User: The target is a polyhydroxyalkanoic acid system protein from Bacteriovoracales: MDLKVNYKVANNKSEAYQLALKEITPEYVAKFNIPCEISNDESRGIIEATGKGFTLSIQFTDHDAQVSLKLSLMLKPFKGKVLEKIQGKLERTV

The starting minibinder is: QKPFEKLMELMMRRFEKIIKKSKAEEEYVKFFKKQHKKYFPEFAKELLEEVEGVENEEEAEEVLEANLDEFDASMEAILNFLADKN

The two are predicted to dock like this:
């Protein structure tokens, strides 16, 4: 687990998951030209993005969003700044 | 002139081209130039080992180019993500 983001608006994992889905749309993701697959598991409250050299997983609990980011060796220098951006976006959303 | 040194130079040229095109903050550029010594050598070594397994020289170059293109695509995507205000 790389980040833990406390909720400001959501009261449980279902609400946080739905708020995040409204922000992380196919159109939002498309603007970055990321060759990845996104899978959503509403029952477990998980959003995952998997591509060449990275795996991003967001687990929503009833209290917080827990982020895990795995990057390949060549992309690891970006990890800190990518996490900062993800944290900022989640703080504005959930 | 070893293949490893040539590959490292090629990777640095591709990296610099991507950074110059990006809207990434100058702070990121400086940070990456300092950190590449840690990360590029291991990637280059792994890539050369994969290419050495390909006897046909034209196929070996295709494998090399495909891997570098995938690295470039991932790099561009991360930089686009970091430059986006949303």

How does it sit?

Model: Its second and third helices cover a largely hydrophobic stretch of the target, including L73, M74, L75, P77, F78 and V82. Its C-terminal end reaches target Y28, K31, F32 and K85. All structures and effects on binding here are computed predictions, not measurements.

User: With that design as the reference, is the E27P variant a poorer binder?

Model: No, it is predicted to be equivalent. Binder E27, in helix 2, only grazes target K81, and proline makes no lasting contact, so there seems little to lose.

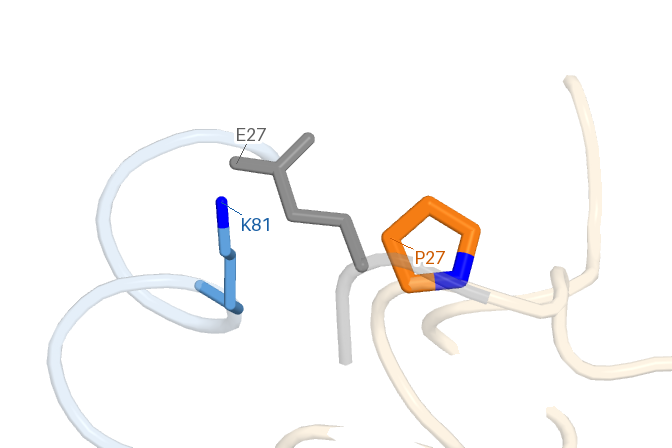
E27P beside target K81, with the old side chain gray, the new one orange and the target blue. These views use one predicted model apiece and draw its polar contacts as dashes; some don't hold up in repeat predictions, and the text doesn't count them.

User: Which direction does affinity move with N86T?

Model: Predicted affinity stays put. The binder's last residue trades a backbone hydrogen bond to target Y28 for one to R92 and a hydrogen bond to K31, apparently an even exchange.

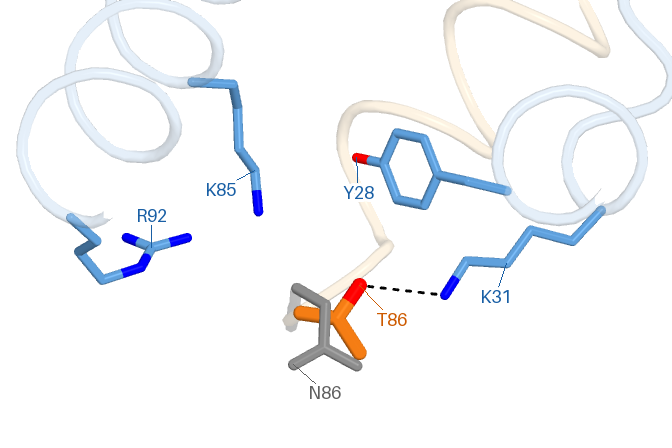
N86T with target Y28, K31, K85 and R92.

User: How does F40Y change binding?

Model: It leaves modelled binding as is. The helix 2 ring still rests on target M74, and now also hydrogen-bonds to its backbone and touches target P77, without evident benefit.

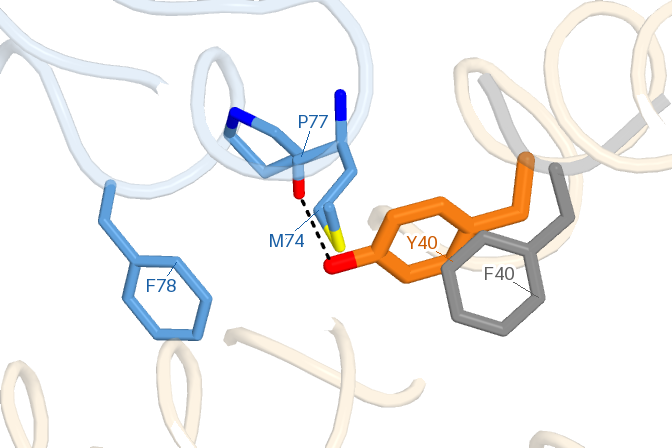
F40Y with target M74, P77 and F78.

User: Is combining E42H, S74R and L82V an upgrade?

Model: No, a predicted downgrade. In the reference, binder E42 touches target L73, binder S74 meets target L75 and hydrogen-bonds to the K52 backbone, and binder L82 covers target K81 and V82. The variant cannot be placed reliably, and no single mutation can be blamed.

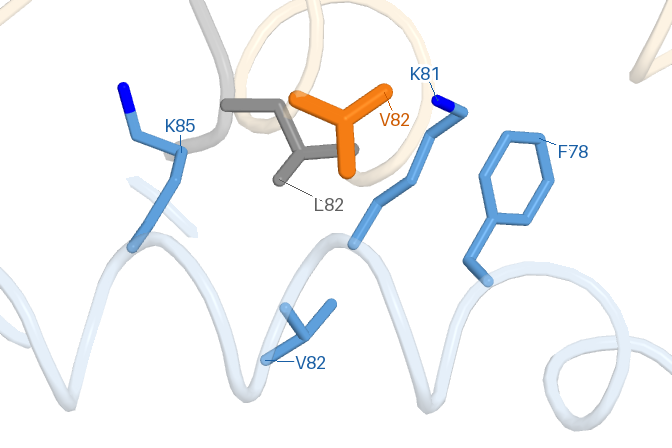
L82V with target F78, K81, V82 and K85.

User: Would binding suffer with F81Q?

Model: Yes, predicted binding suffers greatly. Binder F81, in helix 3, nestles among target F32, V82, K85 and I86. The variant's placement is uncertain, but polar glutamine is probably a poor substitute for a ring in this mostly greasy site.

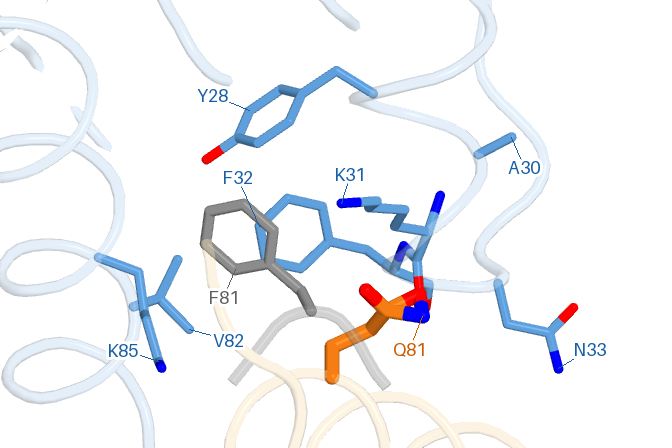
F81Q with target residues including Y28, F32, V82 and K85.

User: Does Y39D with F81L leave affinity intact?

Model: No, computed affinity drops. The binder gives up the Y39 ring, which lies against target L73 and P77, along with the F81 ring. Either loss could matter, and the new pose is too uncertain to interpret.

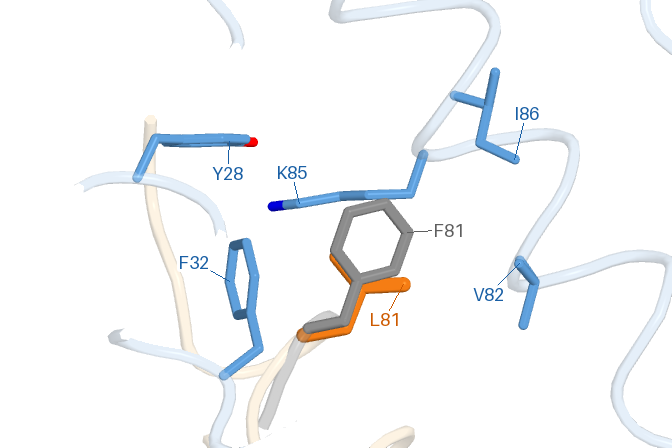
F81L with target Y28, F32, V82, K85 and I86.

User: Is the variant with F32H, I78L and D84N a poorer binder?

Model: Yes, it is predicted to be poorer. In the reference, binder F32 touches target F78, binder I78 touches target L75 and F78, and binder D84 forms a salt bridge with target K31. Losing hydrophobic cover or charge may hurt, but the mutations come together and yield no dependable pose.

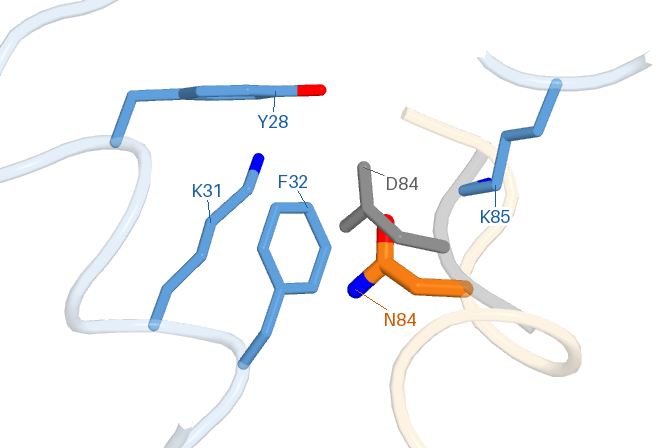
D84N with target Y28, K31, F32 and K85.

User: Which way does affinity go with I78F?

Model: Upward, in the prediction. The helix 3 phenylalanine keeps isoleucine's contacts with target L75 and F78 and also reaches F54 and L71, suggesting that it fills spare hydrophobic space. I78F joins the reference.

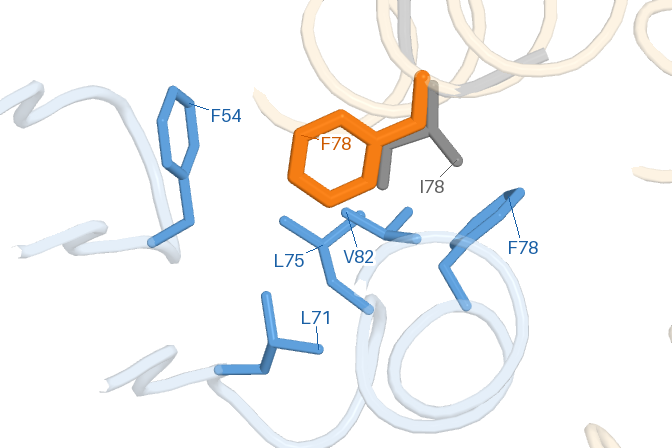
I78F with target F54, L71, L75, F78 and V82.

User: What does F40I do to binding?

Model: It boosts predicted binding and is carried forward. Unlike phenylalanine, isoleucine has no steady contact with target M74. Elsewhere, binder F81 gains target I34, while binder S74 leaves target K52 and L75 for M74. A smaller side chain may let the helices resettle, though the contacts offer no clear explanation.

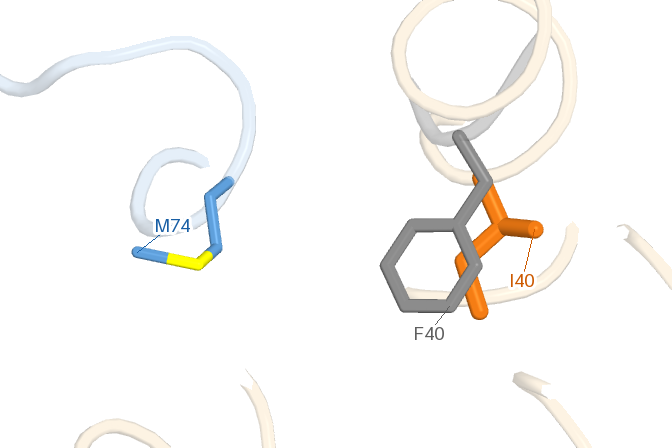
F40I with target M74.

User: Is Y28L with F32L an upgrade?

Model: Yes, a predicted upgrade, and both enter the reference. In helix 2, binder L28 keeps the contact with target K81, while binder L32 keeps target F78 but lets go of P77 and K81. Binder L68 gains target M74, and binder F71 gains target K52 and G53. Less bulk may improve the fit, but neither leucine can be credited alone.

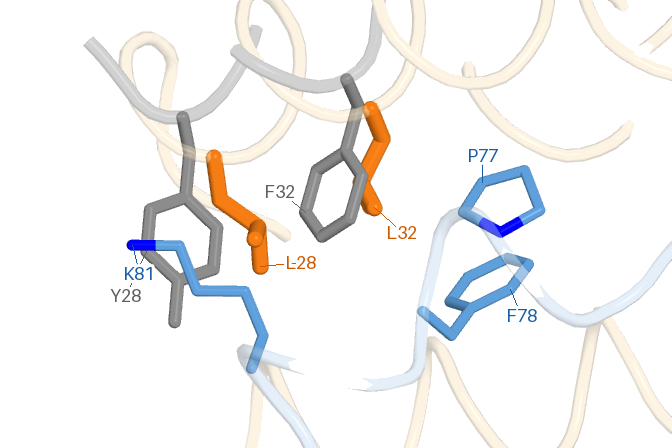
Y28L and F32L with target P77, F78 and K81.

User: If E70L is made, does binding suffer?

Model: No, it is expected to hold steady. Leucine in helix 3 still leans on target K52 but loses the salt bridge. A new hydrogen bond from binder N67 to that lysine may compensate.

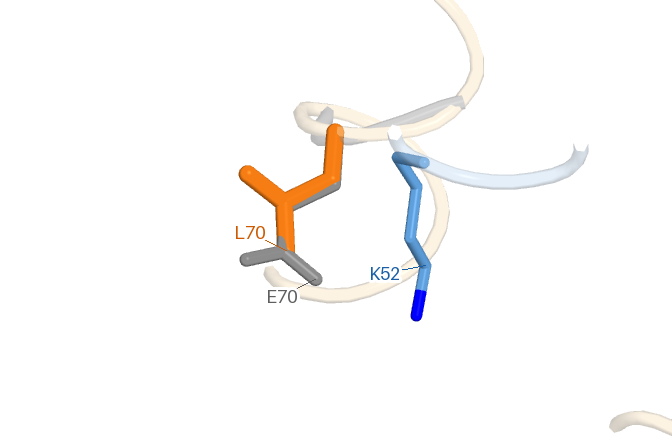
E70L with target K52.

User: Is affinity preserved with F31Y and Y39P?

Model: No, predicted affinity falls steeply. Binder position 31 still touches target K81, but position 39 loses target K76 and P77. Binder L28, E42 and F43 also lose contacts, suggesting a disturbance along helix 2.

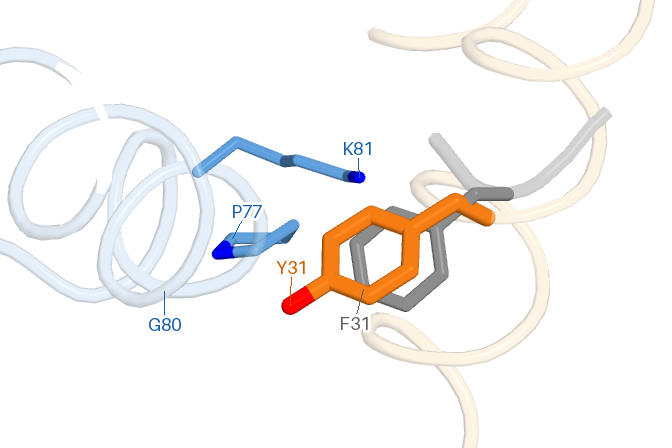
F31Y with target P77, G80 and K81.

User: Does Y39P alone make a poorer binder?

Model: Yes, a far poorer one by prediction, so the damage does not require F31Y. The tyrosine's contacts with target K76 and P77 vanish again, as do those of binder L28 and E42 with target K81 and L73. Proline removes the ring and may also distort the helix here.

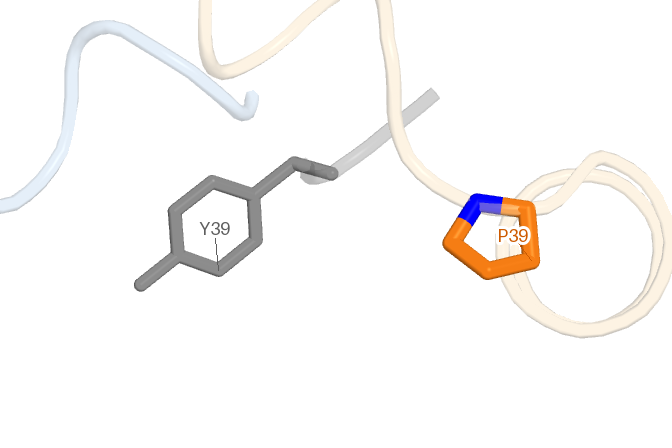
Y39P, with the old binder laid onto the new pose and no target residue near enough to draw.

User: Where does affinity move with L28A?

Model: Downward, as modelled. Leucine lies against target K81, whereas alanine hardly reaches it, and several helix 3 contacts disappear too. The position seems to need enough length to meet the lysine's hydrocarbon stem.

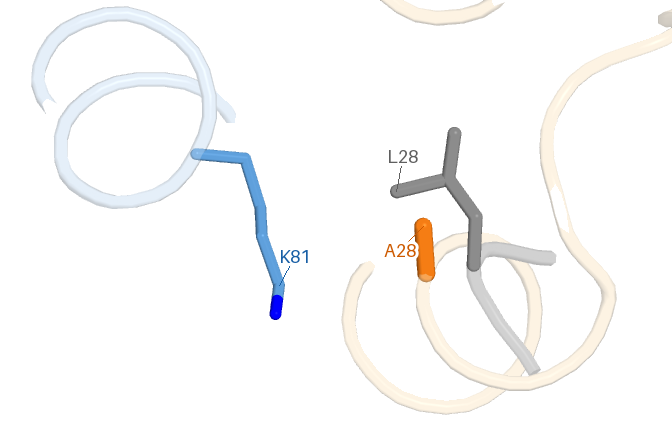
L28A with target K81.

User: Briefly, how does M75V affect binding?

Model: It erodes predicted binding. Binder M75 spans target M74, L75 and F78, while valine retains only F78. The shorter, branched side chain probably lacks the reach from helix 3.

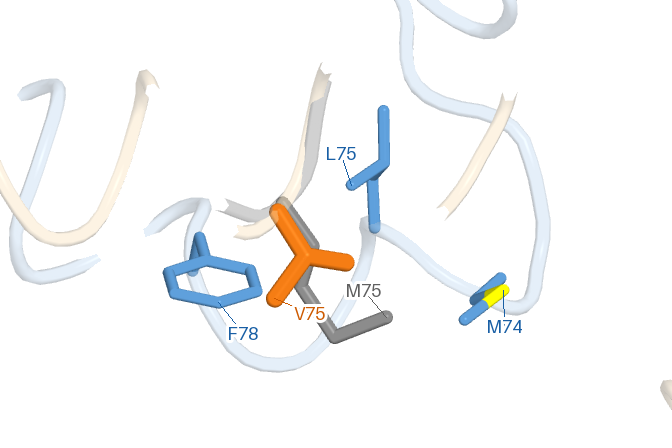
M75V with target M74, L75 and F78.

User: Is E70D an upgrade?

Model: No, more of a predicted sidegrade. Aspartate touches target K52 without the salt bridge, just as leucine does, so that bridge appears dispensable.

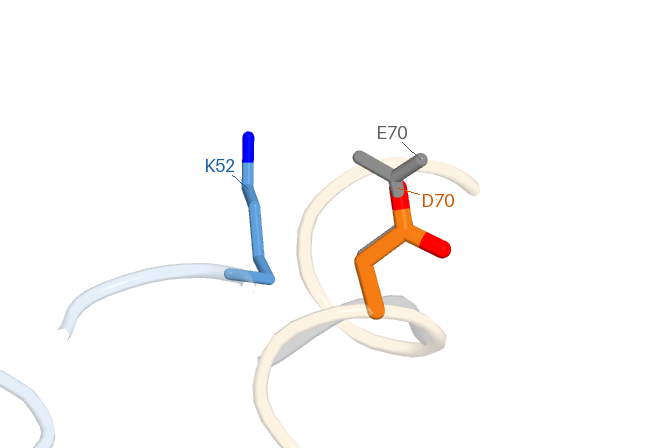
E70D with target K52.

User: Would binding suffer with A73Q, M75Q and N80A together?

Model: No, it is predicted to improve, and all three are kept. Binder Q75 holds on to target F78 and hydrogen-bonds to the backbone of target M74, though it loses L75. Binder position 73 gives up a faint contact with target P35, and position 80 now only brushes target F32. Binder H36 and L82 both gain target F78. The hydrogen bond may help, but no variant isolates it.

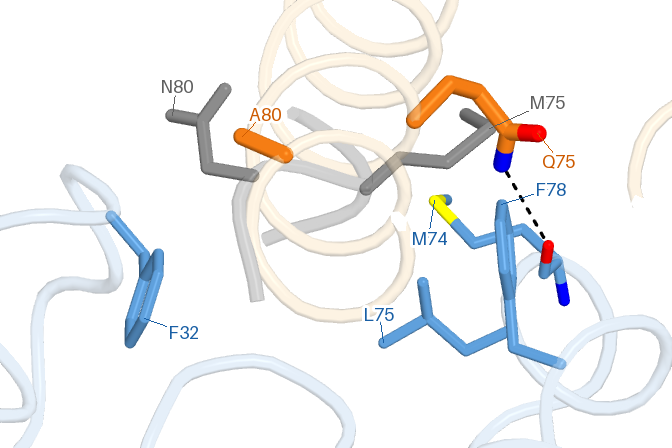
M75Q and N80A with target F32, M74, L75 and F78.

User: Which design is best overall?

Model: The one carrying Y28L, F32L, F40I, A73Q, M75Q, I78F and N80A. Its interface is confidently modelled, and its predicted binding is far better than the starting design's: QKPFEKLMELMMRRFEKIIKKSKAEEELVKFLKKQHKKYIPEFAKELLEEVEGVENEEEAEEVLEANLDEFDQSQEAFLAFLADKN

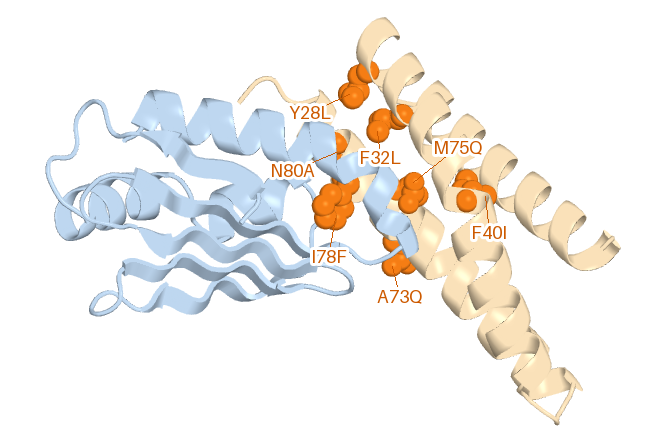
The final complex, with the target pale blue, the binder pale orange and the mutated side chains as orange spheres.

User: What does this target want from a binder?

Model: The predictions favor aromatic rings at three binder positions: F78 against target F54, L75 and F78; F81 between target F32, V82 and K85; and Y39 over target K76 and P77. They also favor reach at binder positions 28 and 75, with leucine meeting target K81 and a long side chain, such as glutamine or methionine, meeting target M74 and F78.

Larger is not always better, since isoleucine at binder position 40 and the leucine pair at 28 and 32 are preferred to the original rings. Binder positions 27, 70 and 86 tolerate the substitutions tried. The predictions argue against glutamine at binder position 81 and proline at 39 most strongly, and also against alanine at 28 and valine at 75.